Target, a carrier domain-containing protein from Planctomycetota: MSNQVIDASTILSWLQNRISQELGCTVDEVDFDQPLDLLGLDSVSLLWIAGELAEWLKIEITTSMVFEDTSLPVLSQKTYALYVASNSAT

Starting binder, a nanobody (VHH) of 118 residues: QVQLQESGGGLVQAGGSLRLSCAGSGRSLSVYSMAWFRQAPGKEREFVSSIRWEDGSTVYRDSVKGRFTIARDNAANAVYLQMNSLKPEDTAVYYCAALELDVVRLYWGQGTQVTVSS

Folding the sequences together gives this model.
């Protein structure tokens, strides 16, 4: 259920909140500009979060997108691009 | 393609216990990461717990830590959620999910209703 326009900033906010929930801390306590593997999440948690994101946006996310030395802002831009592409295709 | 069938839901008094089961067919669950999600009336589906099949490592949402236990059973091709000290807030439809790791894809069961009365 979504009541809002989805853009890269919306995706980023969702990811920040979801990751902070997983870590048991507030959004302000995490440096989201560092690579994902340095955030303190295990790989399984990251993949579940990516799966939740893929389900929300109705896109396909690969493990390479999650683990290729990327950061949350980069991931949000990549997934937004996929979201836009899926909506413009028939 | 994997099929997931939940069972074990029902009506229970607050403080009680239930054990949910998720049976897999069509493929061994050992190739997936497995999880339980739940959806209460009028709310978004939310993560409850996950287990990585390979090493048995688990994750729990904070509100269920110490009360719920996720477990796997290779021989039965199944995952369980032991729910103790149930609260009315735990009332929801509980879904079993499998995460395919190559392409990050979720497979869902049909859900089982858990109702906790006060």
């Amino acid at each position: 259920m979504s009541n809002q326009v989805i853009d890269a900033s919306t995706i980023l906010s969702w990811l920040q909140n979801r990751i902070s929930q997983e870590l048991g801390c507030t959004v302000d306590e995490v440096d989201f500009d560092q690579p994902l593997d340095l955030l303190g999440l295990d790989s399984v948690s990251l993949l579940w979060i990516a799966g939740e994101l893929a389900e929300w946006l109705k896109i396909e996310i690969t493990t390479s997108m999650v683990f290729e030395d990327t950061s949350l802002p980069v991931l949000s831009q990549k997934t937004y691009a996929l979201y836009v592409a899926s909506n413009s295709a028939t | 393609q994997v099929q997931l069938q939940e069972s074990g839901g029902g009506l229970v008094q607050a403080g009680g216990s239930l054990r949910l089961s998720c049976a897999g067919s069509g493929r061994s669950l050992s190739v997936y990461s497995m999880a339980w999600f739940r959806q209460a009336p009028g709310k978004e589906r939310e993560f409850v717990s996950s287990i990585r099949w390979e090493d048995g490592s688990t994750v729990y949402r904070d509100s269920v830590k110490g009360r719920f236990t996720i477990a796997r059973d290779n021989a039965a091709n199944a995952v369980y959620l032991q729910m103790n000290s149930l609260k009315p807030e735990d009332t929801a439809v509980y879904y079993c999910a499998a995460l395919e790791l190559d392409v990050v894809r979720l497979y869902w069961g049909q859900g089982t209703q858990v109702t906790v009365s006060s």

The site comprised target helix residues around L47 and W48, together with the E60–T63 stretch. Initially, side chains from all three binder CDRs and the framework surrounded target W48, while CDR3 also reached E60–T63. Numbering is sequential along each chain, without an antibody scheme. All structures and binding effects were computed, and none was tested experimentally. Each variant was compared with the parent sequence, the best design up to that point.

## Variant 1: L106I

L106I, in CDR3, was predicted to boost binding and was carried forward. Isoleucine packed against target W48, G51 and E52, just as leucine had. Its branching nearer the backbone may have suited this helix surface, although the contacts did not reveal why.

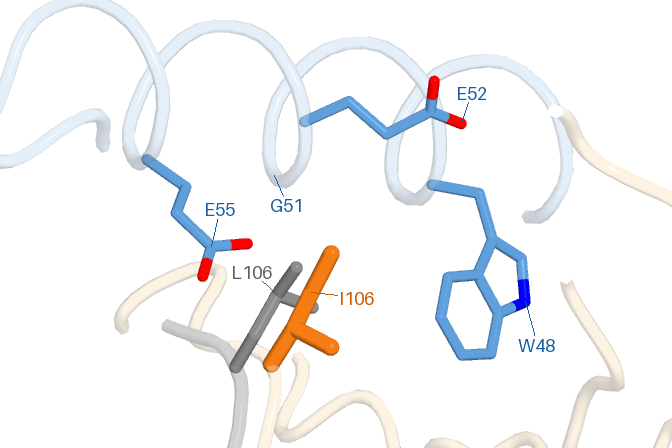
L106I beside target W48, G51, E52 and E55, with the old side chain gray, the new one orange and target residues blue. Only one of the repeated predictions is pictured each time, with dashes for its possible hydrogen bonds; only those that persist from model to model count as bonds in the text.

## Variant 2: L99F

With L99F in CDR3, predicted affinity was far lower. Leucine had rested against target L47 and W48, whereas the variant could not be placed reliably on the target. A rigid aromatic ring may have been too bulky here, despite being hydrophobic.

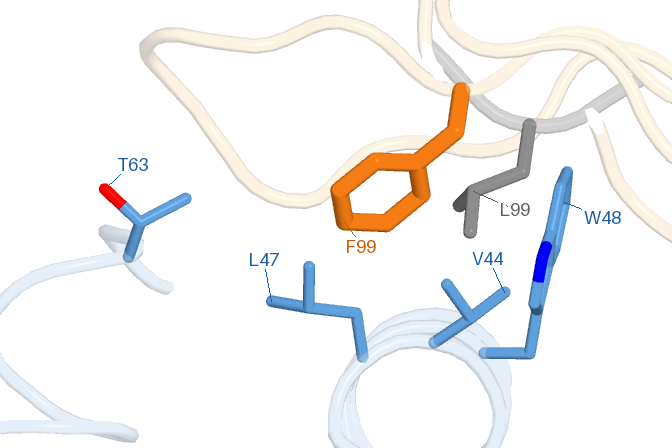
L99F with target V44, L47, W48 and T63.

## Variant 3: M34F

The CDR1 change M34F was predicted to bind more tightly and joined the parent sequence. Both side chains only grazed target W48. This position usually faces the nanobody core, so phenylalanine may have acted indirectly by supporting the neighboring interface residues.

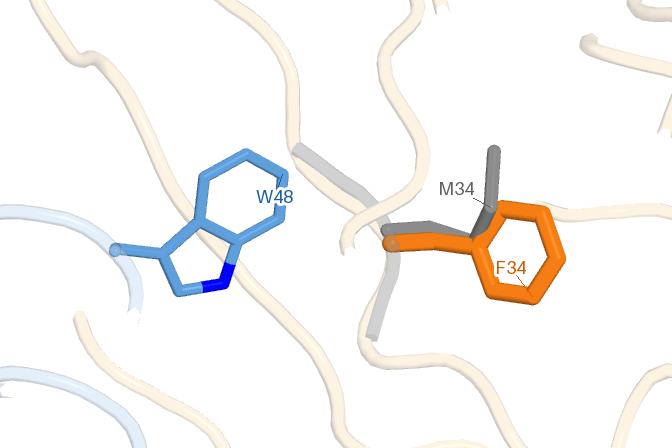
M34F near target W48.

## Variant 4: A97L

A97L, at the base of CDR3, was predicted to diminish binding sharply. Alanine had lain against target W48, and leucine gave no dependable model of the complex. The small methyl group probably left room that the tryptophan needed.

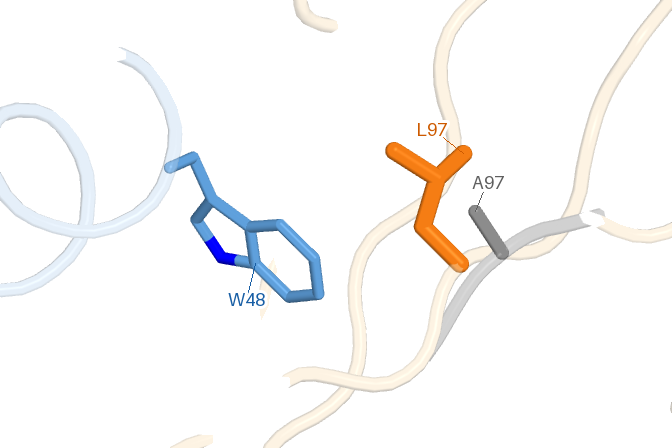
A97L and target W48.

## Variant 5: A97Y

A97Y was also much less likely to bind, by the model. Alanine's contact with target W48 gave way to an uncertain binding arrangement. Tyrosine can stack with tryptophan, but the results for both larger residues suggested that space was limiting.

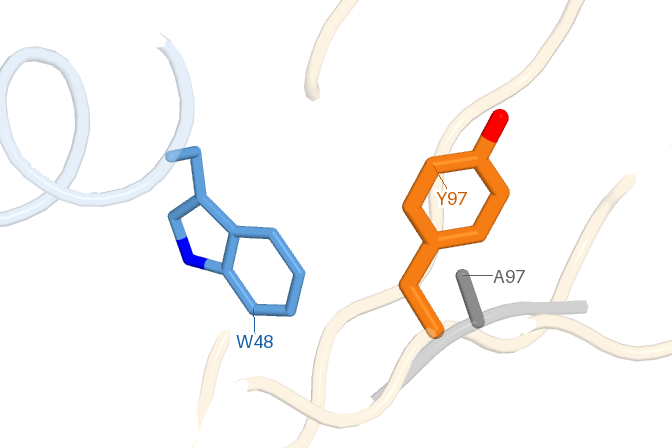
A97Y next to target W48.

## Variant 6: I106N

Predicted affinity fell steeply with I106N. Isoleucine had covered target W48, G51 and E52, and no convincing complex emerged with asparagine. The amide is similar in size but costly to bury without hydrogen-bond partners, which suggested a need for nonpolar packing here.

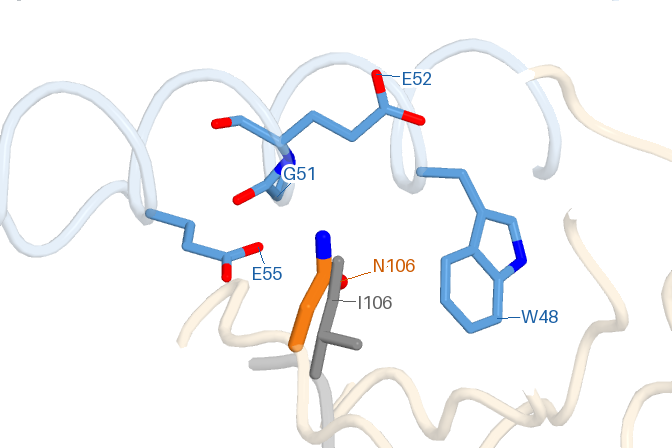
I106N with target W48, G51, E52 and E55.

## Variant 7: D102Y+V104A

The CDR3 pair D102Y+V104A was predicted to bind worse. Binder residue 102 remained at the fringe of target T63. At 104, alanine kept valine's contacts with target A50 and I61 but no longer reached T62 or T63. That lost packing was a plausible cause, although the two changes were not tested separately.

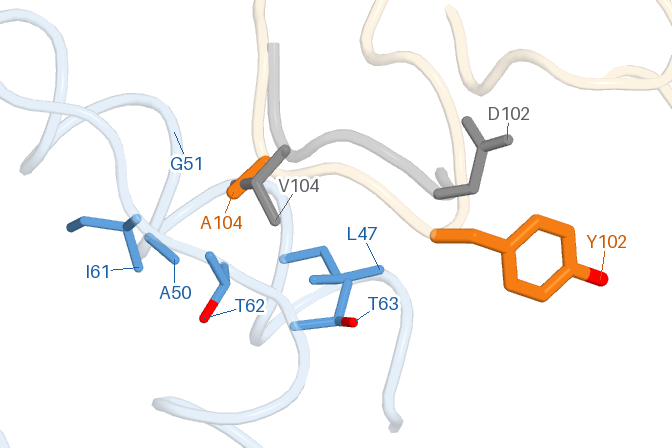
D102Y+V104A with target L47, A50, G51 and I61–T63.

## Variant 8: L99Y

L99Y was predicted to bind far more weakly. In place of leucine's packing on target L47 and W48, the model offered no trustworthy fit. Together with L99F, this suggested that aromatic rings suited the position poorly, with or without a hydroxyl.

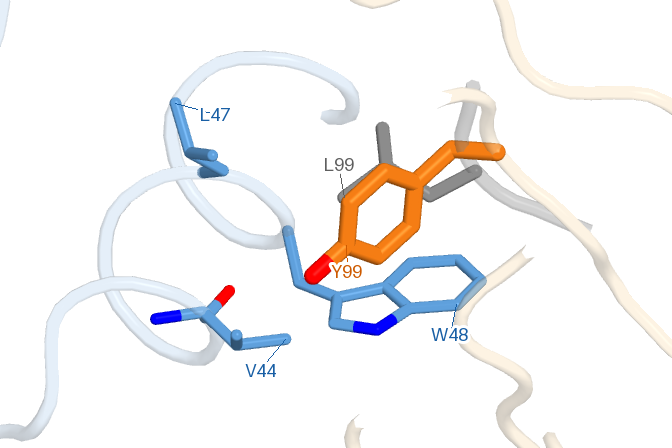
L99Y, laid onto the earlier design's pose, with target V44, L47 and W48.

## Variant 9: V104L

V104L raised predicted affinity and was retained. Leucine exchanged valine's contact with target A50 for one with L47, kept the packing along I61–T63, and made a backbone hydrogen bond to I61.

Elsewhere, the backbones of binder L101 and D102 gained hydrogen bonds to target T63, and binder V59 met target D42. The longer side chain may have seated CDR3 so that its backbone could pair with the target's.

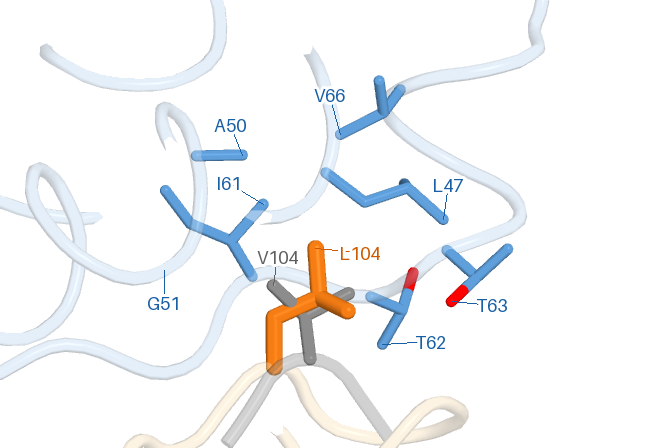
V104L among target L47, A50, G51, I61–T63 and V66.

## Variant 10: A35Q

A35Q, in CDR1, was less likely to bind, by the model. Glutamine touched target W48 as alanine had, but binder S33 lost its packing on W48 and binder V59 left target D42. Binder L104 gained contact with target A50. The longer, polar side chain may have disturbed the fit around the tryptophan.

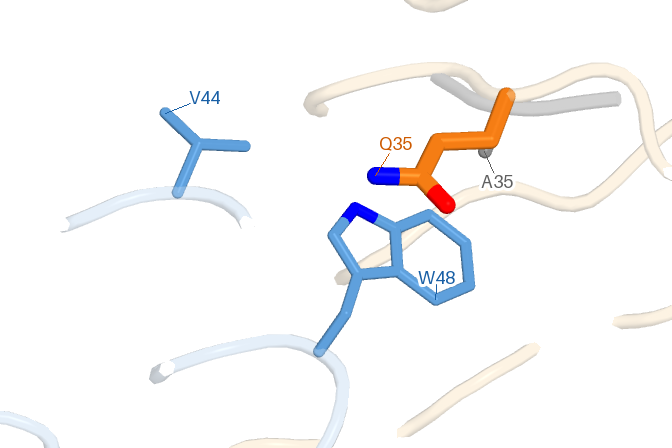
A35Q with target V44 and W48.

## Variant 11: S50N+D102E

S50N+D102E was predicted to bind better and became the parent sequence. In CDR2, S50 had by then only skimmed target V44 and W48, whereas N50 packed on V44 and hydrogen-bonded to W48. Binder S33 lost its hydrogen bond and packing with W48, so asparagine appeared to take over as the ring's polar partner.

In CDR3, E102 preserved the backbone bond to target T63. Binder V59 moved from target D42 to V44, and binder framework E44 met target Q21. Neither change could be credited alone.

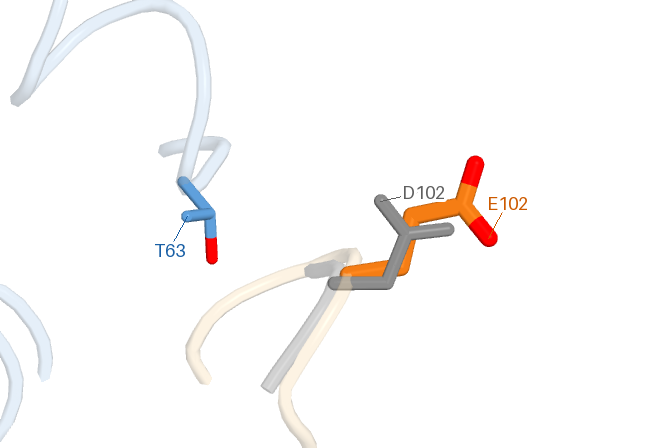
D102E beside target T63.

## Variant 12: E102A

E102A was predicted to diminish binding. The backbone hydrogen bond to target T63 persisted, so the contacts did not explain the result. Glutamate may have contributed through its charge or its influence on loop shape.

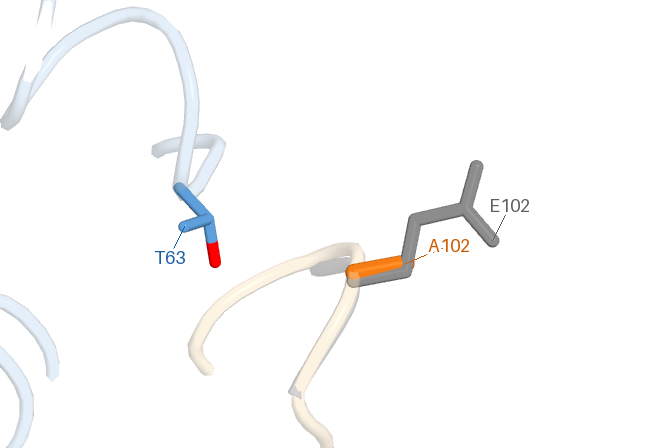
E102A beside target T63.

## Variant 13: L99V+R105Y

Combining two CDR3 changes, L99V+R105Y had much lower predicted affinity. In the parent sequence, L99 packed on target L47 and W48, and R105 formed a salt bridge with target E60. The variant's placement was unresolved. Valine's shorter reach, tyrosine's lack of charge, or both could have been responsible.

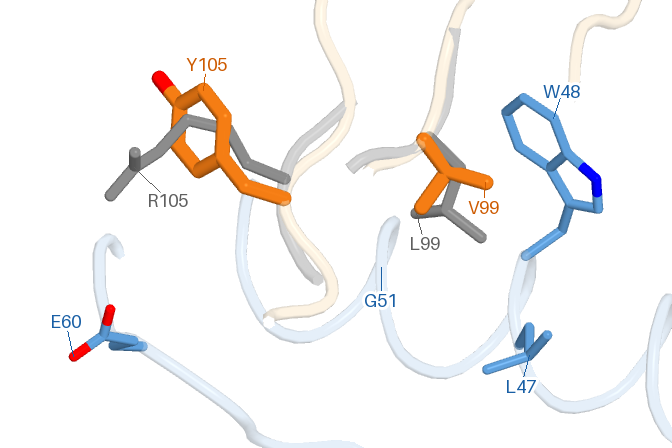
L99V+R105Y with target L47, W48, G51 and E60.

## Variant 14: L104I

L104I was predicted to bind more weakly. Isoleucine kept leucine's packing and the backbone bond to target I61, and also touched target A50. However, binder R105 lost its salt bridge with target E60. Branching near the backbone, as in the original valine, may have positioned the loop less favorably.

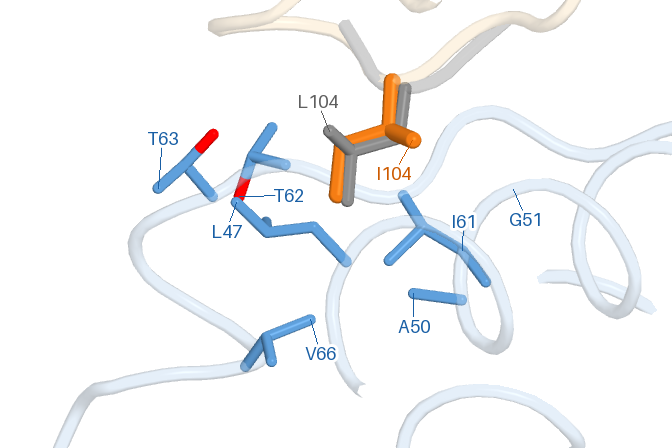
L104I among target L47, A50, G51, I61–T63 and V66.

## Variant 15: L104F

Predicted affinity was lower with L104F. The ring contacted target L47, A50, T62 and T63, but leucine's packing and backbone bond with I61 disappeared, as did the bonds from binder L101 and E102 to T63. Binder F47 newly touched target V44. The bulkier residue probably pushed CDR3 away from the target backbone.

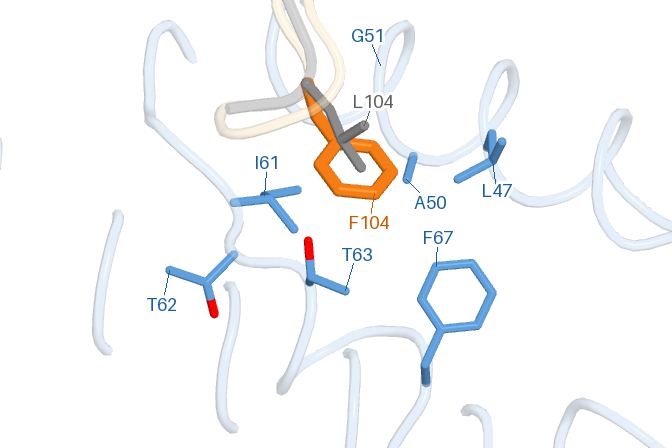
L104F among target L47, A50, G51, I61–T63 and F67.

## Variant 16: R105N

R105N was predicted to bind worse. Arginine's salt bridge with target E60 vanished, asparagine found no lasting partner, and binder L104 lost its packing on target T63. The short, neutral amide apparently could not replace arginine's reach and charge.

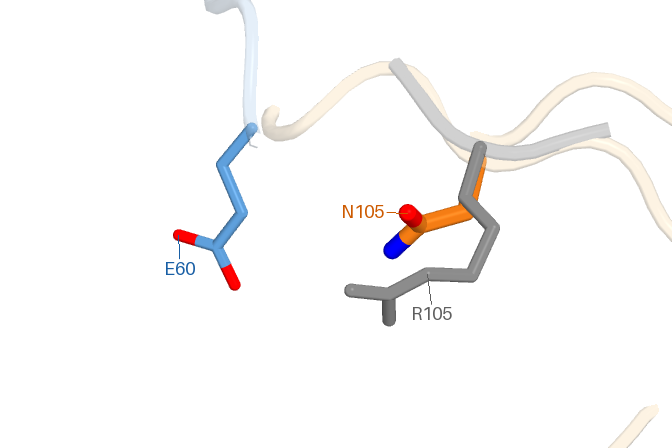
R105N and target E60.

## Resulting design and target preferences

The best design was variant 11, carrying M34F+S50N+D102E+V104L+L106I. It had a confidently modeled interface and was predicted to bind far better than the starting nanobody.

Final sequence: QVQLQESGGGLVQAGGSLRLSCAGSGRSLSVYSFAWFRQAPGKEREFVSNIRWEDGSTVYRDSVKGRFTIARDNAANAVYLQMNSLKPEDTAVYYCAALELEVLRIYWGQGTQVTVSS

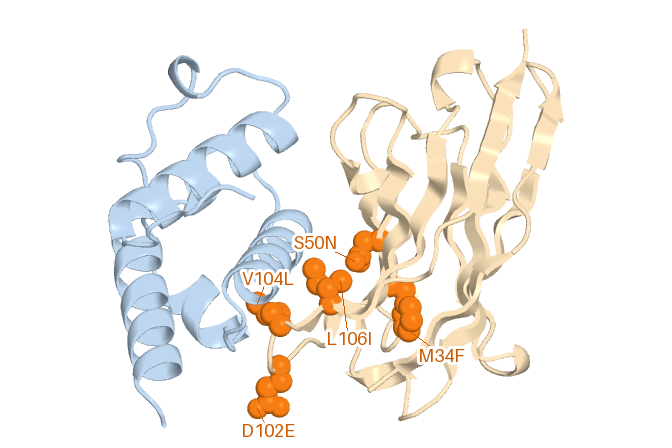
The whole final complex, with the target pale blue, the binder pale orange and side chains differing from the start as orange spheres.

The predictions favored a close, mostly nonpolar enclosure for target W48, formed by binder A35, F37, A97, L99 and I106. Positions 35 and 97 did best with alanine, 99 with leucine and 106 with isoleucine, supported by phenylalanine at 34. Binder N50 supplied a hydrogen bond to the tryptophan, although it was tested only together with D102E.

Along target E60–T63, the predictions favored backbone hydrogen bonds from CDR3, with leucine at binder 104 reaching target L47, a positively charged arginine at 105 facing target E60, and glutamate over alanine at 102. They argued against enlarging binder 35 or 97, placing aromatic rings at 99 or 104, branching 104 near the backbone, making 106 polar, or removing the charge at 105.